# Redesigning a minibinder against Marchantia MIS12

The starting design is a 63-residue minibinder of three helices, modelled against the MIS12 homolog of Marchantia polymorpha. The structures are predicted, and every outcome is a computed verdict on the interface, with no experiment behind it.

Target: MEGRQEPELSLRCQTFNRHFSQAMHALLTSCTRKEVVGYFSHFEPQTQEYLYKVYALVGAQIRENVIAEFDSICKEHQVYEVLDHVSDRALISADGAGDHIHPEKVVKEVAVRRKLQEMEEVKRRLGLAQKENDSLEAQLKVLHLEIDNSQDQGSDNALYKKIQKANIELFKLLD

Starting design: MKTKKEKQKERFLSALMEAIKENSPRLIALVVMAYAASEYGEDEDVVEYLTELVDEEIERRRR

Predicted structure:
């Protein structure tokens, strides 16, 4: 799709991404091969090597999952916009009076706006969770009514009783 | 004697261990973002902002 131009990340945002990647790399390589193999000292050396390869594969999967969340967080919380706002506020201050806006105030102003947005998102998520909980309760009530109707003299009552009987017989065998 | 940087690194490592214990890639990402910002010299206001996002996610998960 090439009908619009997306803004390129600023140098500050690109540097931020690079620093995140560097920290992830340091985290995932913090245990040496010798240390990992040492935790599996009960196993034969061939098994130790296999387990190290599994450890490395799990680490790679963790890295991919965390990077996906990093991208999601940046979009959800407008992290790049906050970083660029500090730069934009500094440029506006340079054009203004001698008493300029402090970058600390700009970040806090954006943080307050972000907290208000988070409060609305929390309310929305709570509403969705309540709706799902209500739906599950309604489904449970319907299932309970279906079980009760099956226990009454109805067309499918015999099947429910057979299941109950089978369960009772299984518990007798466990004694 | 531990430096202030070493004490801060230990604090972030502790938060990261809790994030891994909860098996949350999202919380791990947030803690690493805050750690990277602090370690690589971002503005203190940016570090504080990212740390608040960590705290918000921790509270969200406890609710």
């Amino acid at each position: 799709m090439e009908g619009r131009q997306e803004p390129e990340l600023s140098l500050r945002c690109q540097t931020f991404n690079r620093h995140f990647s560097q920290a992830m790399h340091a985290l995932l390589t913090s245990c040496t091969r010798k240390e990992v193999v040492g935790y599996f000292s009960h196993f034969e050396p061939q098994t130790q090597e296999y387990l190290y390869k599994v450890y490395a594969l799990v680490g790679a999967q963790i890295r991919e999952n965390v990077i996906a969340e990093f991208d999601s967080i940046c979009k959800e919380h407008q992290v790049y916009e906050v970083l660029d706002h500090v730069s934009d506020r500094a440029l506006i201050s340079a054009d203004g009076a001698g008493d300029h806006i402090h970058p600390e105030k700009v970040v806090k102003e954006v943080a307050v706006r972000r907290k208000l947005q988070e409060m609305e998102e929390v309310k929305r998520r709570l509403g969705l969770a309540q709706k799902e909980n209500d739906s599950l309760e309604a489904q449970l009530k319907v299932l309970h009514l279906e079980i009760d109707n099956s226990q009454d003299q109805g067309s499918d009552n015999a099947l429910y009783k057979k299941i109950q009987k089978a369960n009772i017989e299984l518990f007798k065998l466990l004694d | 004697m531990k430096t202030k940087k070493e004490k801060q690194k230990e604090r972030f490592l502790s938060a990261l261990m809790e994030a891994i214990k909860e098996n949350s890639p999202r919380l791990i990402a947030l803690v690493v973002m805050a750690y990277a910002a602090s370690e690589y010299g971002e503005d203190e206001d940016v570090v504080e902002y990212l740390t608040e996002l960590v705290d918000e996610e921790i509270e969200r998960r406890r609710r």

The binder's second helix lies across the target's helices, setting Val32 and Met33 against a hydrophobic surface around target Phe20. Binder Arg26 forms salt bridges with target Glu69 and Glu76, while Glu42 and Asp43, in the binder's following loop, pair with target Arg12. The first and third helices add flanking contacts. Each candidate is made from the best design so far, the incumbent, and compared with it.

## Ala29Val/Arg60Gln

With Ala29Val/Arg60Gln, the modelled interface deteriorates sharply. Binder Ala29 sits against target Glu69, whereas binder Arg60 has no lasting partner. The candidate cannot be placed reliably, so its contacts are unknown. A branched valine may be too bulky where the helices approach closely, though the two changes are not separated.

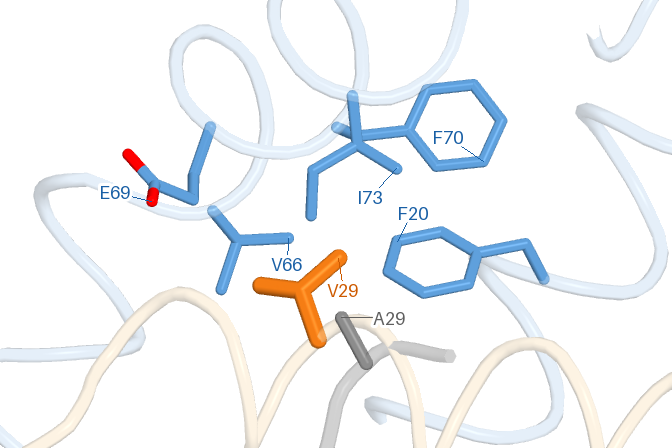
Ala29Val near target Phe20, Val66, Glu69, Phe70 and Ile73, with the old side chain gray, the new one orange and target residues blue. In every panel, a dashed line is a polar contact in that particular model; the text follows the consensus of the predictions, so the two can differ.

## Ala36Leu/Glu42Val

Ala36Leu/Glu42Val ranks far lower. In the incumbent, Ala36 rests on target His19 and Glu42 pairs with target Arg12; the candidate has no trustworthy pose. Leucine may crowd the histidine, and valine cannot make a salt bridge, so either could be responsible.

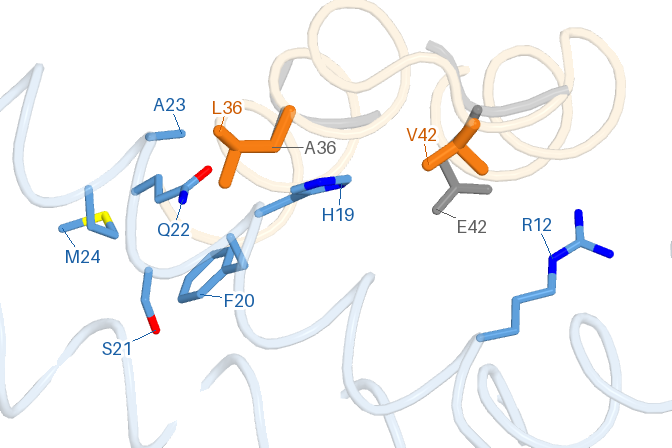
Ala36Leu/Glu42Val laid onto the earlier pose, with target Arg12 and His19 through Met24.

## Val32Tyr/Asp45Asn

Val32Tyr/Asp45Asn brings a large predicted loss. Binder Val32 nestles among target Phe20, Ala23 and Met24, while Asp45 only grazes target Pro103. The model settles on no convincing arrangement. The likelier cause is a tyrosine ring too large for the space valine occupies.

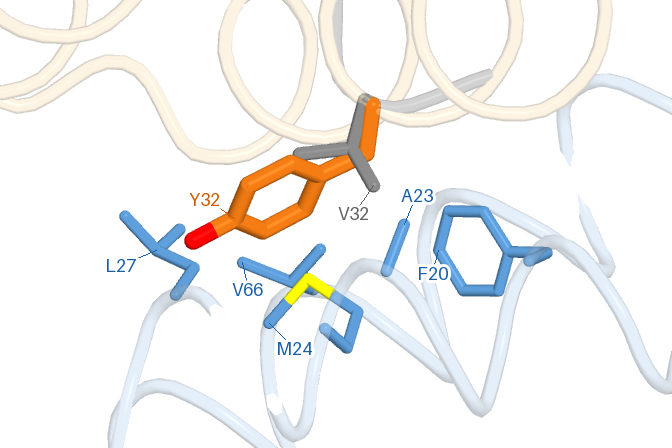
Val32Tyr laid onto the earlier pose, among target Phe20, Ala23, Met24, Leu27 and Val66.

## Ile28Ala/Ala36Ser

Ile28Ala/Ala36Ser leaves the ranking essentially unchanged. Alanine retains little of isoleucine's contact with target Val66, while serine trades packing against target His19 for hydrogen bonds to the backbone of His19 and Phe20. The pose shifts: binder Pro25 leaves Val66, and the binder's first helix picks up target Ala26 and Ile62. Gains and losses may cancel.

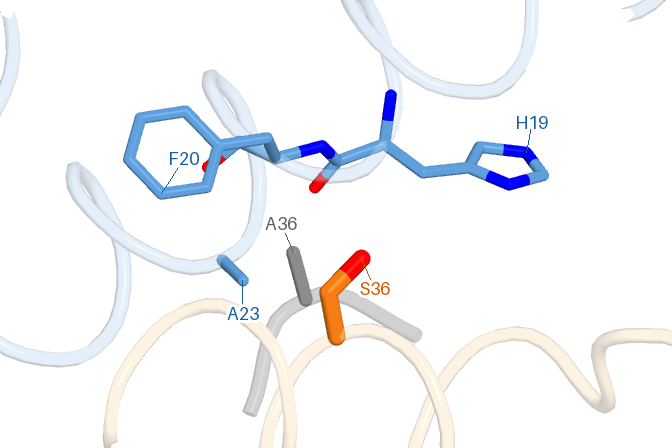
Ala36Ser beside target His19, Phe20 and Ala23, with the old binder laid onto the new pose.

## Leu16Gln/Arg63Leu

The Leu16Gln/Arg63Leu candidate ranks lower. Glutamine still meets target Leu27, as binder Leu16 does, and the binder's last residue has no regular contact in either form. The contacts alone do not explain the loss, although a polar amide is plausibly a poorer neighbor for leucine.

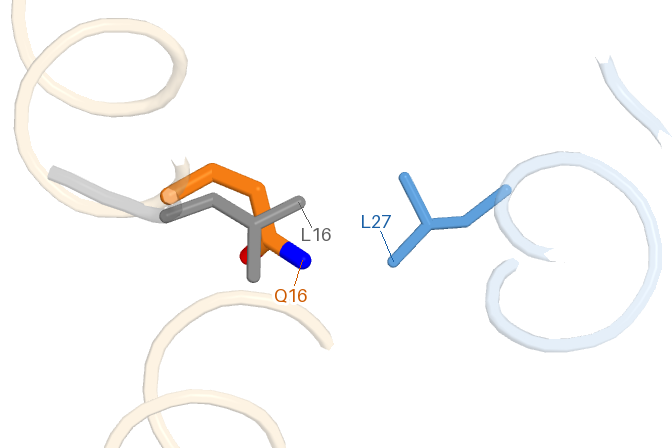
Leu16Gln next to target Leu27.

## Arg26Tyr/Glu56Leu

For Arg26Tyr/Glu56Leu, the modelled interface holds level. Tyrosine gives up arginine's salt bridges but still lies along target Glu69 and Ile73, and hydrogen-bonds to target Glu76 and His77. Binder position 56 stays out of the interface, and binder Leu50 gains target Val79. Packing and hydrogen bonding can apparently stand in for the charge.

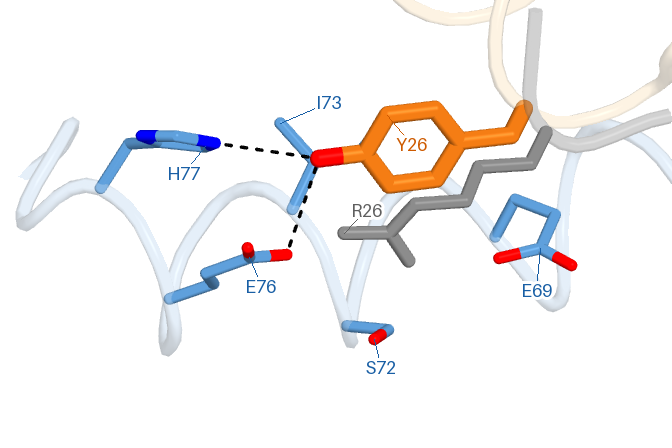
Arg26Tyr with target Glu69, Ser72, Ile73, Glu76 and His77.

## Arg26Gln/Val46Ile

A steep predicted loss follows Arg26Gln/Val46Ile. Glutamine keeps only the packing against target Glu69, losing the salt bridges and the contacts with target Ile73 and His77. Isoleucine adds target Val86 to valine's contact with Leu83. Elsewhere, binder Tyr35 leaves target Ala23 and binder Asp43 leaves target Arg12. Glutamine, which reaches less far than arginine or tyrosine, is the main suspect.

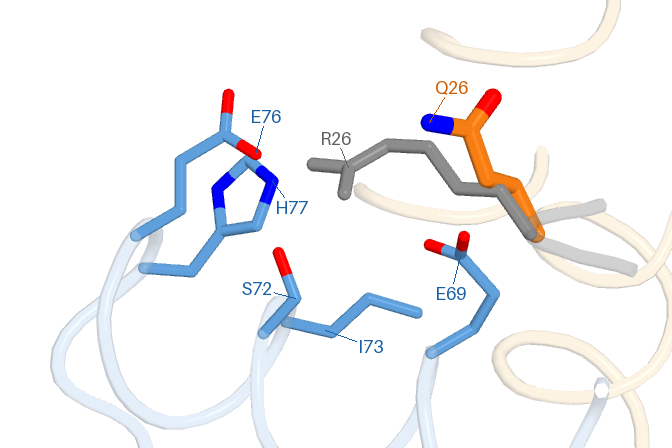
Arg26Gln facing target Glu69, Ser72, Ile73, Glu76 and His77.

## Ser14Ala/Tyr40Phe

Ser14Ala/Tyr40Phe makes no appreciable difference. Binder position 14 is outside the interface, and phenylalanine lies against target His19 and Gln22 just as tyrosine does. In this setting, the hydroxyl appears dispensable.

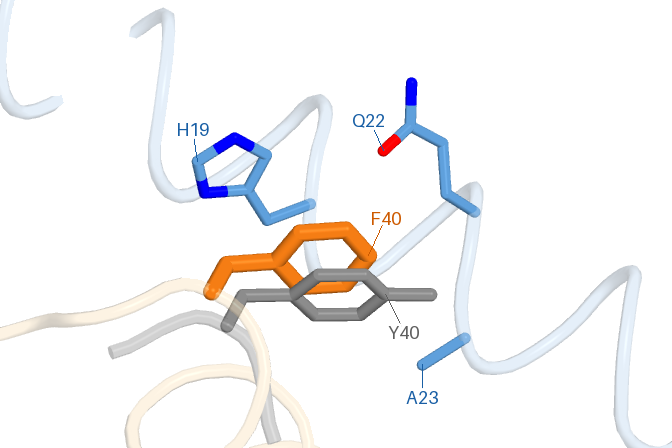
Tyr40Phe alongside target His19, Gln22 and Ala23.

## Asp45Glu/Tyr49Phe

Asp45Glu/Tyr49Phe ranks about even with the incumbent. The longer glutamate makes fuller contact with target Pro103. Phenylalanine loses tyrosine's hydrogen bond to the backbone of target His77, keeps target Val82 and exchanges Val107 for Val79. The effects may be individually small or may offset each other.

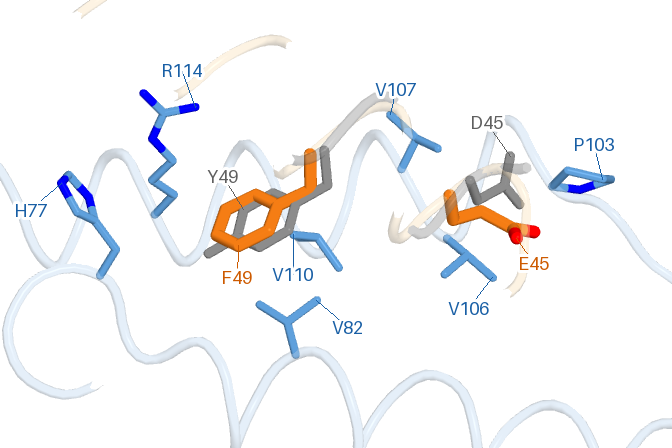
Tyr49Phe and Asp45Glu, with target residues including His77, Val82, Pro103 and Val107.

## Val32Ile/Val46Ile

With Val32Ile/Val46Ile, the modelled interface improves, and this candidate becomes the incumbent. Binder Ile32 keeps target Phe20, Ala23 and Met24, while Ile46 again extends from target Leu83 to Val86. The bridge from binder Asp43 to target Arg12 is lost. An extra carbon at each site probably fills hydrophobic space better, though the credit cannot be divided. Ile46 is evidently tolerable, which strengthens the case against Gln26 earlier.

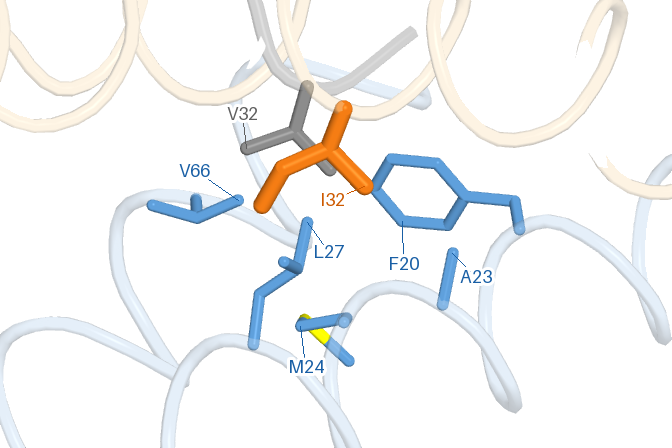
Val32Ile among target Phe20, Ala23, Met24, Leu27 and Val66.

## Met33Phe/Tyr49Trp

Met33Phe/Tyr49Trp falls far below the incumbent. Binder Met33 is surrounded by target Phe16, Phe20, Phe70, Ile73 and Val79, and binder Tyr49 meets target Val82 and the His77 backbone. No dependable pose emerges for the candidate. A rigid ring may not fit where flexible methionine does, but the bulkier tryptophan could also interfere.

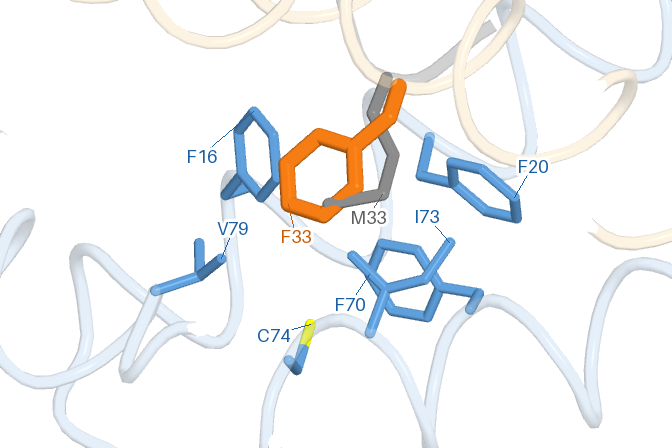
Met33Phe amid target Phe16, Phe20, Phe70, Ile73, Cys74 and Val79.

## Glu42Tyr/Asp45Glu

Glu42Tyr/Asp45Glu delivers a predicted gain and is carried forward. In place of the salt bridge to target Arg12, tyrosine contacts target Phe16, His19 and Leu83, hydrogen-bonding to His19 and the Phe16 backbone. Glu45 reaches target Pro103 and Val107, where aspartate had no consistent contact. Binder Tyr40 gains a hydrogen bond to target Gln22, and binder Met17 and Ile20 meet target Tyr39 and Tyr55, respectively. Tyr42, combining a broad ring with a polar tip, is the likelier contributor, but is never tested alone.

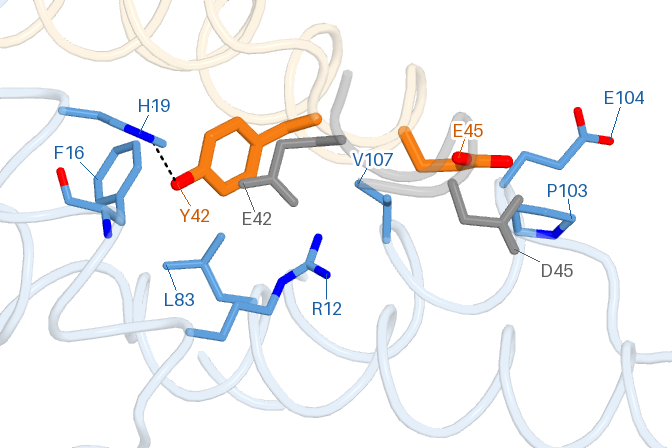
Glu42Tyr/Asp45Glu with target Arg12, Phe16, His19, Leu83, Pro103, Glu104 and Val107.

## Asp43Ile/Glu45Pro

Neither gain nor loss is predicted for Asp43Ile/Glu45Pro. In the incumbent, Asp43 has regained target Arg12 and touches target Val86; isoleucine drops the salt bridge, keeps Val86 and adds target Pro103. Proline retains Pro103 and swaps target Val107 for Glu104. The pose shifts, and contacts with target Tyr39 and Tyr55 vanish. Neither acidic side chain seems essential here.

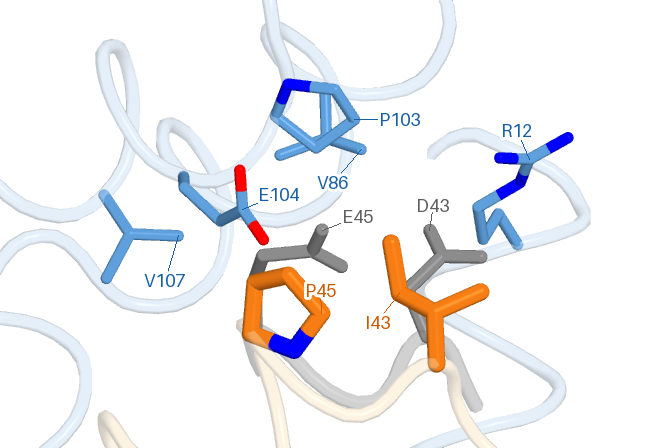
Asp43Ile/Glu45Pro near target Arg12, Val86, Pro103, Glu104 and Val107.

## Pro25Ser/Tyr40Leu

The modelled interface deteriorates badly with Pro25Ser/Tyr40Leu. Serine keeps proline's partners, target Asn65 and Val66. Leucine stays on target His19 but abandons Gln22 for Thr15 and Phe16. As the pose shifts, binder Tyr42 gains a hydrogen bond to the target Arg12 backbone, but contacts with target Leu27 (from binder Tyr35), Tyr39 and Tyr55 are lost. Since phenylalanine was tolerated at 40, the missing ring may matter, although serine could contribute.

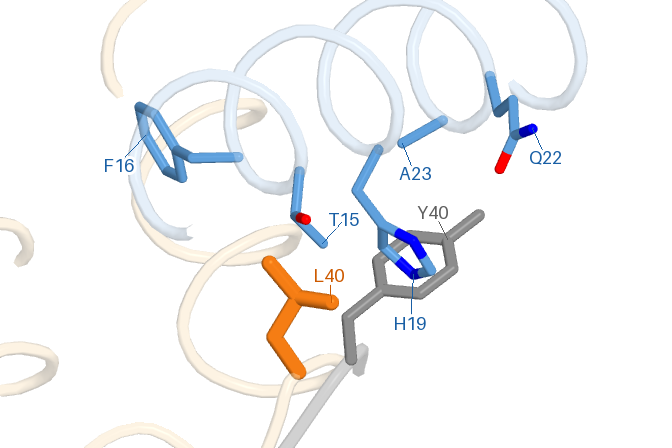
Tyr40Leu with target Thr15, Phe16, His19, Gln22 and Ala23.

## Ala15Val/Ile28Met

Ala15Val/Ile28Met ranks higher and takes over as incumbent. Methionine keeps isoleucine's contact with target Val66 and stretches to target Ile62, while binder position 15 remains off the interface. The gain comes despite losing target Tyr39 and Tyr55. Methionine's reach is a reasonable explanation, though an indirect effect of valine is possible.

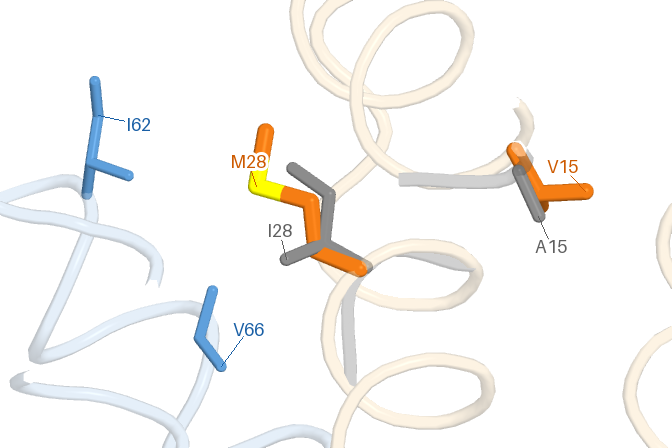
Ile28Met and Ala15Val, with target Ile62 and Val66.

## Pro25Tyr/Val47Ile

Pro25Tyr/Val47Ile leaves the modelled interface about as good as before. Tyrosine adds target Ile62 to proline's contacts with Asn65 and Val66, and binder position 47 stays uninvolved. Target Val79 passes from binder Leu50 to Tyr49, and binder Tyr42 loses its hydrogen bond to the target Phe16 backbone. Position 25 seems to have room for a ring, without clear benefit.

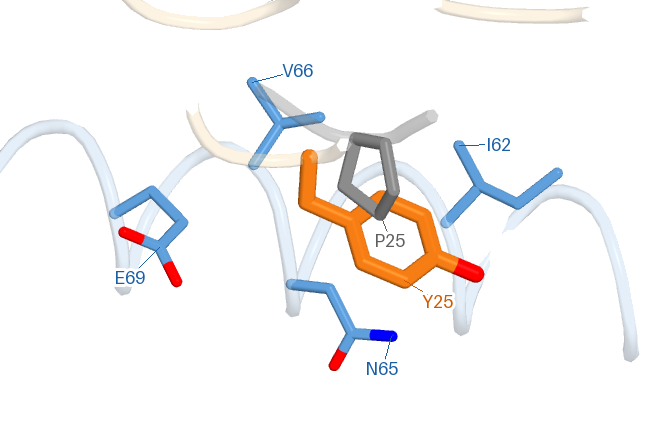
Pro25Tyr beside target Ile62, Asn65, Val66 and Glu69.

## The final design

The best design carries Ala15Val/Ile28Met/Val32Ile/Glu42Tyr/Asp45Glu/Val46Ile. It ranks far above the start, with a confidently predicted interface in which binder Glu45 now pairs with target Arg89.

Final design: MKTKKEKQKERFLSVLMEAIKENSPRLMALVIMAYAASEYGYDEEIVEYLTELVDEEIERRRR

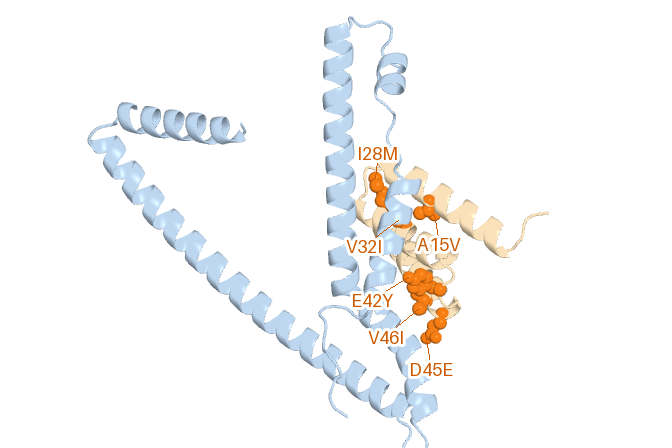
The whole final complex, with the target pale blue, the binder pale orange and side chains that differ from the start as orange spheres.

## What this target wants

Because substitutions came in pairs, the preferences at individual positions are inferences. The predictions favor a closely fitted hydrophobic center: binder Ile32 and Met33 around target Phe20, extended by binder Met28 toward target Ile62 and Val66, and by binder Ile46 toward target Leu83 and Val86. Binder Leu16 is best left hydrophobic against target Leu27.

Around that center, the models favor arginine or tyrosine at binder position 26, long enough to engage target Ile73 and Glu76, an aromatic ring at 40 against target His19 and Gln22, and tyrosine at 42 to combine packing with hydrogen bonds. Glutamate at 45 accompanies a gain but is replaceable, and individual salt bridges to target Arg12 appear optional.

The predictions argue against added bulk at close contacts, so alanine at binder position 29 and alanine or serine at 36 are the safer choices. Aromatic rings at 32 or 33, tryptophan at 49, glutamine at 16 or 26, and serine at 25 paired with leucine at 40 all appear in lower-ranked candidates and are best avoided.